# A Helical Minibinder Against Bacterial Dihydrofolate Reductase

The target was a bacterial dihydrofolate reductase, the enzyme that reduces dihydrofolate to tetrahydrofolate. The starting design was a three-helix minibinder of 63 residues.

Target sequence: MKISIIVAVAQNNVIGGKGKLLWHISDDLKHFKEVTMGHHILMGKTTYESIGRILPGRTSLILSHDKNLKVPDGYVFENEKEAIDFAEKNGENELMIIGGESIYKLFFSKADKIYLTKVLKEFDGDVTFPEINMEEWRQTKKEPHPDENPPFEFIELERK

Starting design: MSEEEVYEEAAKLFYEAVKEGSKEGLRKVRELLEKHFEDPLSVMKLMFRQVGDSAVRERRKRQ

In silico complex, binder last:
Amino acid sequence: MKISIIVAVAQNNVIGGKGKLLWHISDDLKHFKEVTMGHHILMGKTTYESIGRILPGRTSLILSHDKNLKVPDGYVFENEKEAIDFAEKNGENELMIIGGESIYKLFFSKADKIYLTKVLKEFDGDVTFPEINMEEWRQTKKEPHPDENPPFEFIELERK
Amino acid sequence: MSEEEVYEEAAKLFYEAVKEGSKEGLRKVRELLEKHFEDPLSVMKLMFRQVGDSAVRERRKRQ
């Protein structure tokens, strides 16, 4: 089973701002849905609680130590190994790691693939993604969107 | 309202709802997005990535 991360990252590794939107990319909304649809998706408790529901057409796996957390129609695990094993036993071919920040950092060393929306600007923000060392990753796809505001690229990276 | 204007308004409301822990605020954001987006919950997920983690950090600074 492949473990994949899906994320949008600015040129300076920022993924989120200080209480403000940094960018709006409509194609990234579509891209997220297309890449994740039909898969097991993994997120943290805080992400789930902030949405308040599972995402339709996807199997939601939530990491939390909170034994009182209730996730109707989804699954709660205390650690990443249990969540990975569950997805594998259910016949998942690509487990999608959807964040937030702490979940990205937890899975970065385990990920085989990154679906990277590279936002071609620097932004001031307090939420970051781990530095991607291109000696460890091979770019297997690049779809440039240079005429958008902000300009961006859809990149697929596979771990060497 | 344009899609961009709806998205910006929803993100502002979402940030405040997450910062305050307001389930009613989150419901209002969902209702707004449902009127304008085909996949409002994925939109909320992408909003969380930009403003939600920040809102949680802000709530925790004043413990």

The binder's third helix made most of the contacts, running from target Phe32 and Arg58 past Ile51, Ile98 and Trp23 to Glu101 and Asp126. Its first helix lay against target Leu21 and His24, and its second touched target Ser50 and Arg53. Each trial mutated the current lead, initially this design, and was compared with it. All structures and outcomes here were computed, and none was measured in an assay.

## 1. Ala11Val

Binder Ala11, in the first helix, packed against target Leu21. The Ala11Val variant was predicted to bind about as strongly as the current lead and was not kept. Valine touched the same leucine, so its extra carbons apparently added little.

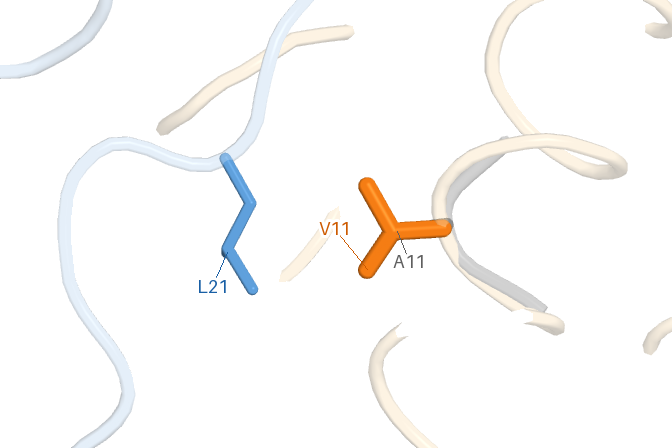
Ala11Val beside target Leu21, with the old side chain gray, the new one orange and the target blue. In every panel, a dashed line is a polar contact in that particular model; a bond that most other predictions lack is treated as absent in the text.

## 2. Glu4Ala + Met44Arg + Phe48Met

Binder Glu4 rested on target His24, while in the third helix Met44 touched target Ile51 and Phe48 covered target Thr46, Thr47 and Ser50. According to the model, the combination greatly decreased binding, and it was dropped. No reliable complex emerged. Placing a charge against isoleucine may have been costly, but the three effects could not be separated.

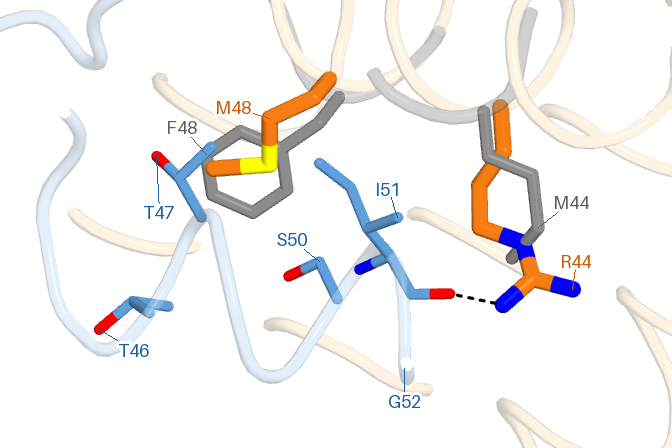
Met44Arg and Phe48Met near target Thr46, Thr47, Ser50 and Ile51.

## 3. Leu26Phe + Arg30His + Leu41Phe

In the second helix, binder Leu26 touched target Ser50, and Arg30 hydrogen-bonded to the backbone of target Ile51 while lying near the like-charged Arg53. Binder Leu41 packed against target Ile51, Arg53 and Pro56. These mutations sharply reduced predicted binding and were discarded. The binder could not be placed with confidence, perhaps because the larger rings crowded this patch.

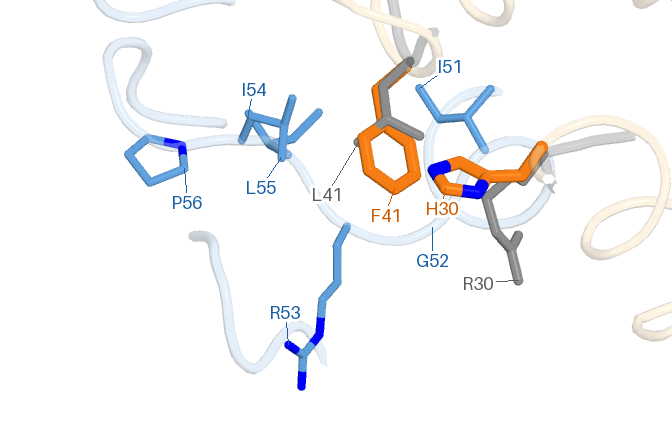
Arg30His and Leu41Phe along the target segment from Ile51 to Pro56.

## 4. Arg49Met

Binder Arg49 reached from the third helix to target Val7, Ala8, Ile15 and Tyr104, and formed a salt bridge with target Asp28. Next to the current lead, the Arg49Met variant was predicted to bind better, and it became the lead. Methionine packed against target Ile15, Gly100 and Tyr104. In these largely nonpolar surroundings, the salt bridge probably had not repaid the cost of stripping water from arginine.

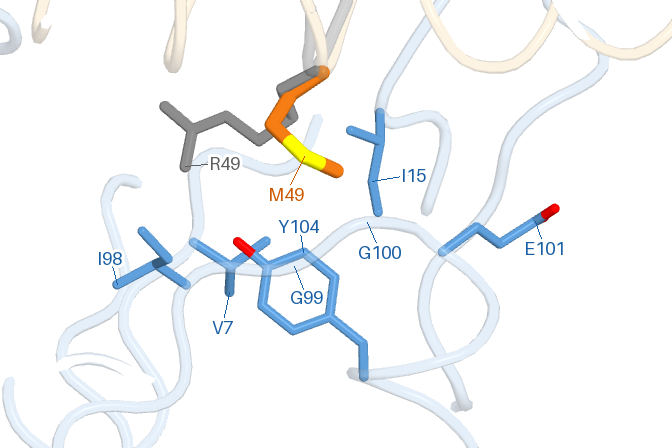
Arg49Met among target Val7, Ile15, Gly100 and Tyr104.

## 5. Asp39Trp + Ser42Asp + Gln50Ile

Binder Asp39, in a loop, touched target Lys33 and paired with target Arg58. Binder Ser42 touched target Phe32 and hydrogen-bonded to the same arginine. Binder Gln50 packed against target Leu21 and Trp23 and hydrogen-bonded to the backbone of Leu22 and Trp23.

With these mutations installed, the design was a weaker predicted binder and was set aside. Binder Asp42 took over the salt bridge that Trp39 could not make. Binder Ile50 kept a backbone bond to target Gly17 but lost the side-chain hydrogen bonds, a plausible though unisolated cause.

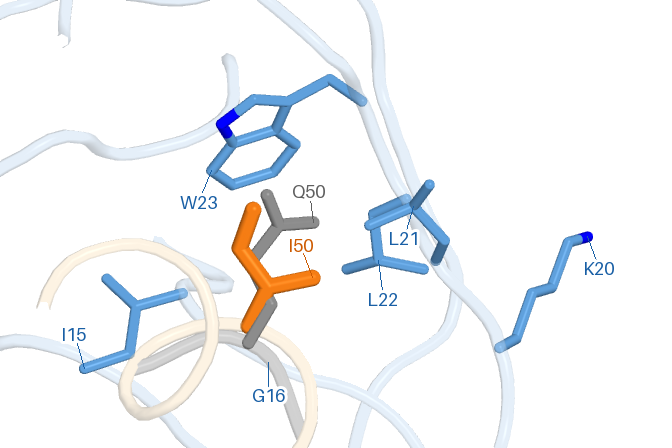
Gln50Ile beside target Leu21, Leu22 and Trp23.

## 6. Lys45Tyr

Binder Lys45, in the third helix, lay against target Phe32, Ile51 and Ile98 and hydrogen-bonded to the Ile98 backbone. Predicted binding of the Lys45Tyr variant matched that of the current lead, which stayed. Tyrosine preserved these contacts and added target Thr47. Both side chains offer a nonpolar body with a polar tip, which may explain the tie.

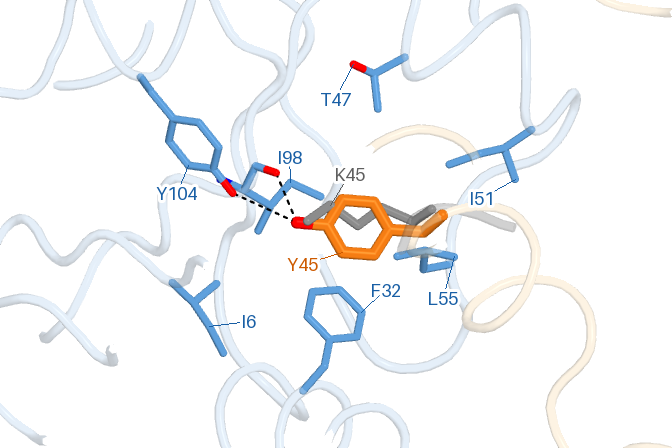
Lys45Tyr among target Phe32, Thr47, Ile51 and Ile98.

## 7. Gln50Asn

Binder Gln50 both hydrogen-bonded to the target's Leu22–Trp23 backbone and packed against Leu21 and Trp23. In the model, shortening it to asparagine decreased binding, so glutamine stayed. Asparagine kept the hydrogen bonds and added one to the backbone of target Ile15, but no longer packed against Trp23. The position may need enough reach for both packing and bonding.

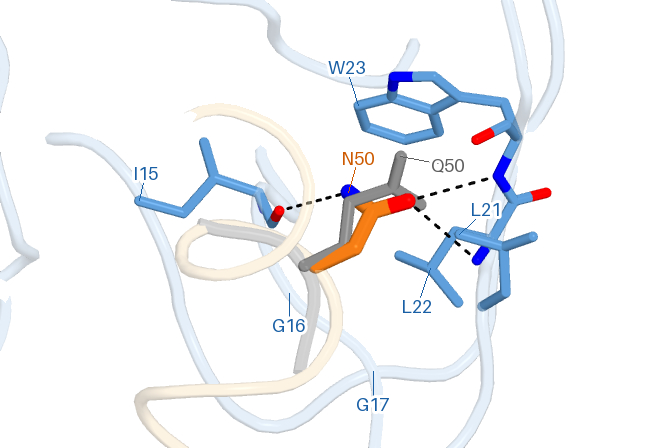
Gln50Asn near target Ile15, Gly17, Leu21, Leu22 and Trp23.

## 8. Lys45Ser + Gln50Tyr + Ser54Leu

Binder Lys45 reached target Ile98, and Gln50 held the target loop at Leu22 and Trp23. Binder Ser54 touched target Lys18 and hydrogen-bonded to target Asp126 and the Gly17 backbone. Together, the mutations did not appreciably alter predicted binding and were not retained.

Binder Ser45 kept only target Phe32, and Leu54 packed on target Gly17 and Lys18 without hydrogen bonds. Binder Tyr50 packed against target Ala8, Trp23 and Asp28 and hydrogen-bonded to Asp28, possibly offsetting the losses.

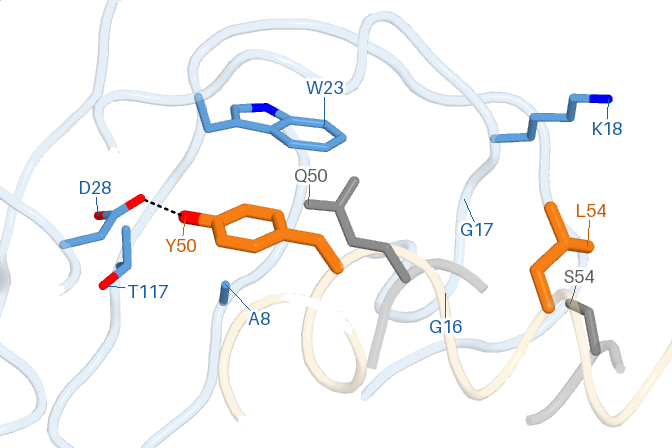
Gln50Tyr and Ser54Leu with target Ala8, Gly17, Lys18, Trp23 and Asp28.

## 9. Lys12Glu

Binder Lys12, in the first helix, had no lasting contact with the target. The Lys12Glu variant was expected to bind about as well as the current lead and was not adopted. Glutamate found no partner either, which probably made the charge reversal immaterial.

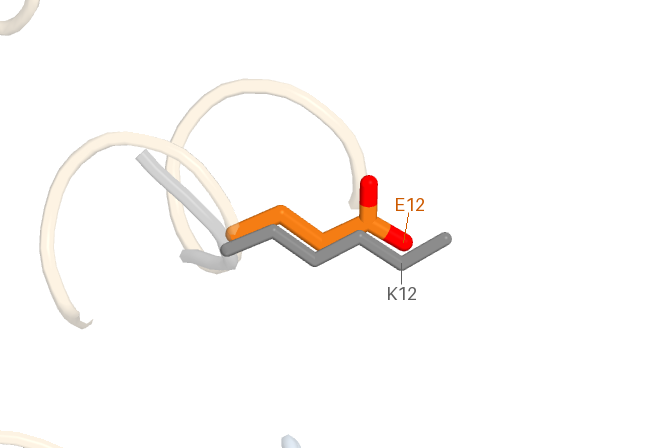
Lys12Glu, with no target residue near enough to show.

## 10. Glu8Tyr

Binder Glu8, also in the first helix, only grazed target Leu21. With Glu8Tyr installed, the design was an equivalent predicted binder, and the lead was unchanged. The ring did pack against Leu21, but as at position 11, more bulk beside this leucine seemed to offer little.

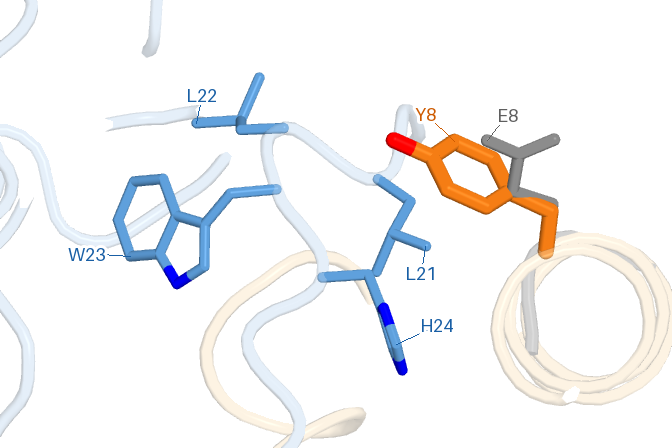
Glu8Tyr beside the target segment from Leu21 to His24.

## 11. Phe37Pro

Binder Phe37, in the loop before the third helix, packed against target Leu29. The Phe37Pro variant was predicted to bind far less strongly than the current lead and was rejected. The binder sat in a different orientation, with proline merely brushing target Arg53 and Pro56. Losing the aromatic ring while restricting the backbone may have disturbed the loop that positions the third helix.

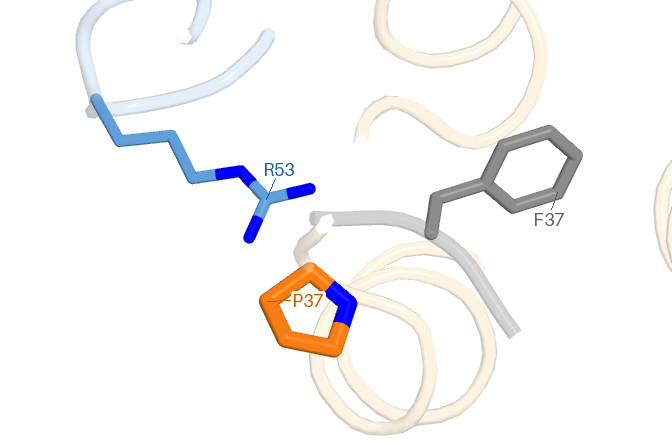
Phe37Pro near target Arg53, with the old binder superimposed on the new pose.

## 12. Glu3Lys + Leu46Gln + Met49Gln

Binder Glu3 hydrogen-bonded to target His24 and Ser26, Leu46 packed against target Leu29 and Phe32, and Met49 touched target Ile15, Gly100 and Tyr104. According to the model, the combination decreased binding, and it was dropped.

Binder Lys3 made no stable contact, and Gln46 lost target Phe32. Binder Gln49 hydrogen-bonded to the backbone of target Ala8 and Ile15 but lost Gly100 and Tyr104. This fitted a nonpolar preference at position 49, although any of the three mutations could have contributed.

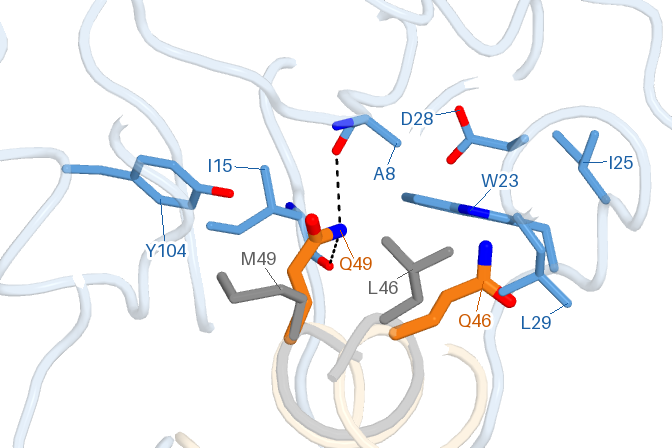
Leu46Gln and Met49Gln near target Ala8, Ile15, Leu29 and Tyr104.

## 13. Phe14Met + Ser42Asp + Lys45Tyr

Binder Phe14 touched target Ser50, Ser42 contacted target Phe32 and Arg58, and Lys45 lay against target Phe32, Ile51 and Ile98. These mutations boosted predicted binding, and all three were carried forward.

Binder Met14 scarcely reached target Ser50, while Tyr45 again added target Thr47. Binder Asp42 formed a salt bridge with target Arg58, and Asp39 gained one with target Lys33. Better charge pairing was a plausible reason, but Ser42Asp was not tested alone and had also appeared in the weaker variant of trial 5. Lys45Tyr by itself had been neutral.

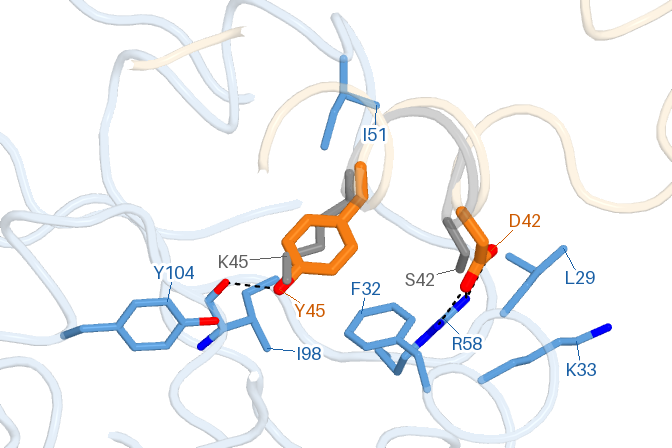
Ser42Asp and Lys45Tyr with target Phe32, Lys33, Ile51, Arg58 and Ile98.

## 14. Lys12Glu

Binder Lys12 remained clear of the target in the current lead. The Lys12Glu variant was again predicted to bind about equally well and was left behind. Glutamate still made no lasting contact, consistent with a position outside the interface.

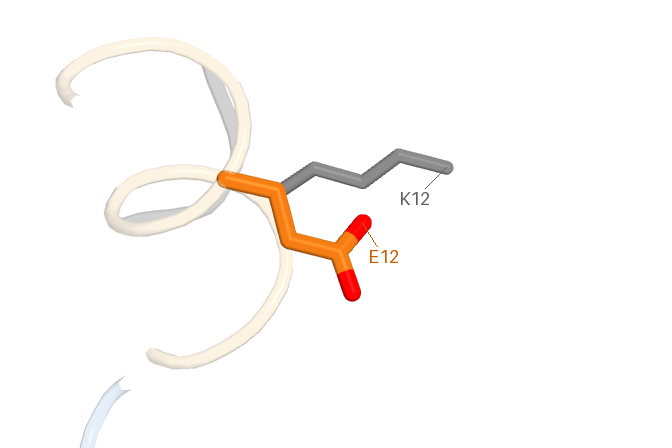
Lys12Glu, with no target residue within drawing range.

## 15. Met47Val

Binder Met47 lay in the third helix but had no stable target contact. With Met47Val installed, the design was a superior predicted binder and became the lead. Valine did not engage the target either, so its own contacts could not explain the gain. Binder Glu3 gained hydrogen bonds to target His24 and Ser26, and Glu8 packed against target Leu21, suggesting an indirect adjustment of the first helix.

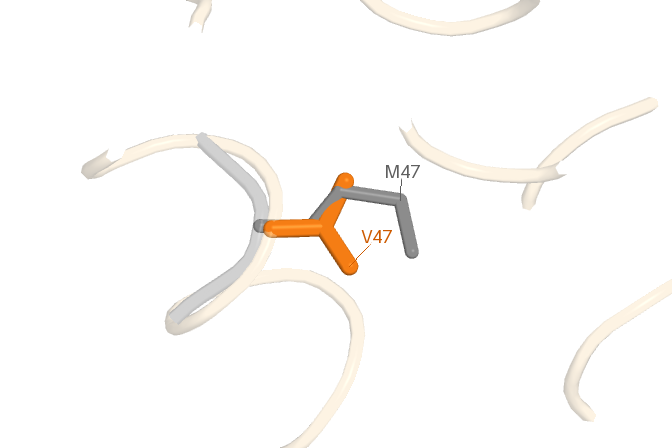
Met47Val, with no target residue close enough to appear.

## 16. Phe48Val

Binder Phe48 covered target Thr46, Thr47 and Ser50. The Phe48Val variant was predicted to bind about as strongly as the current lead, so phenylalanine stayed. Valine lost target Thr46 but kept the other two, and binder Met14 now packed against target Ser50. The aromatic ring appeared dispensable in this design.

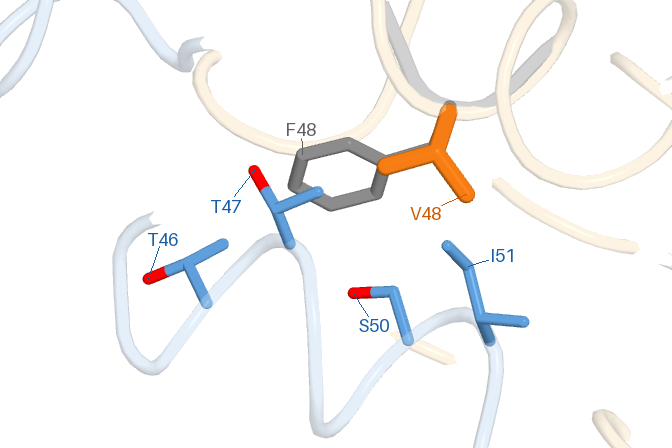
Phe48Val against target Thr46, Thr47, Ser50 and Ile51.

## 17. Glu4Lys + Tyr45Phe + Gln50Leu

Binder Glu4 rested on target His24, Tyr45 hydrogen-bonded to the backbone of target Ile98, and Gln50 to that of target Leu22 and Trp23. In the model, the combination greatly decreased binding, and it was discarded. No dependable structure of the complex resulted. Neither phenylalanine nor leucine can form side-chain hydrogen bonds, which may have mattered, though the charge reversal at position 4 could also have contributed.

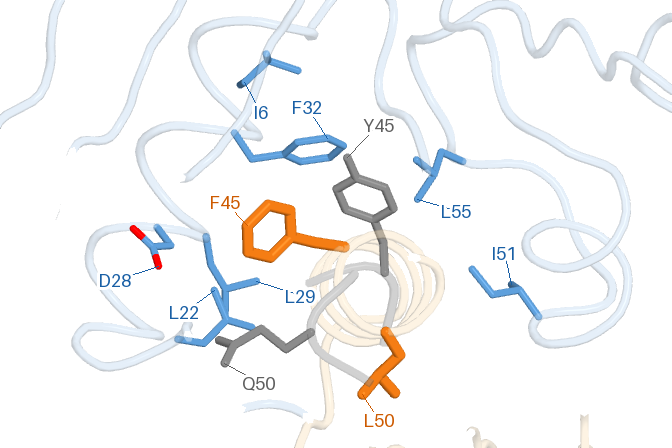
Tyr45Phe and Gln50Leu near target Leu22, Phe32 and Ile51.

## The resulting design

The best design came from trial 15 and carried Phe14Met + Ser42Asp + Lys45Tyr + Met47Val + Arg49Met. It was predicted to bind far better than the starting design, with a confidently modelled interface.

Final design: MSEEEVYEEAAKLMYEAVKEGSKEGLRKVRELLEKHFEDPLDVMYLVFMQVGDSAVRERRKRQ

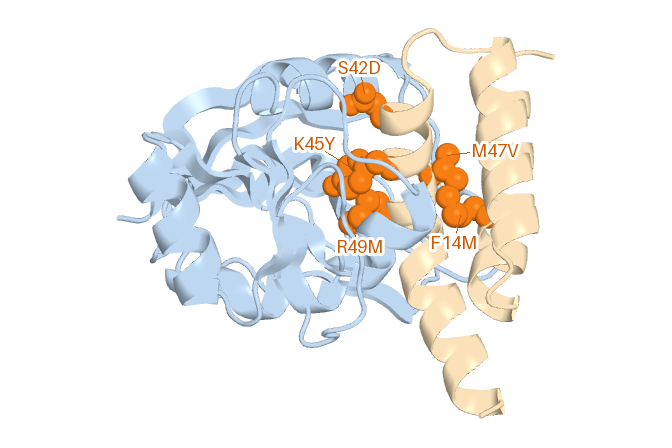
The final complex, with the target pale blue, the binder pale orange and the mutated side chains as orange spheres.

## What the target wants

The predictions favored an interface carried by the binder's third helix. Methionine at binder position 49 suited the site beside target Gly100 and Tyr104 better than arginine did. Position 45 accepted lysine or tyrosine, each packing against target Phe32 and Ile51 while bonding to the Ile98 backbone. Position 50 favored a side chain that both packed against target Trp23 and hydrogen-bonded, as glutamine did and as tyrosine did in one combination.

Around these, the best model placed nonpolar binder residues 41, 43, 44 and 46 against target Ile51 and Leu29, and aspartates 39 and 42 opposite target Lys33 and Arg58. Valine was preferred to methionine at binder position 47, apparently indirectly. Extra bulk at positions 8 and 11, charge reversal at 12 and a smaller residue at 48 made little difference.

The predictions argued against proline at binder position 37 and asparagine at 50. With less certainty, because the mutations came in groups, they also disfavored purely nonpolar residues at 50, glutamine at 46 and 49, arginine at 44, and phenylalanine at 26 and 41.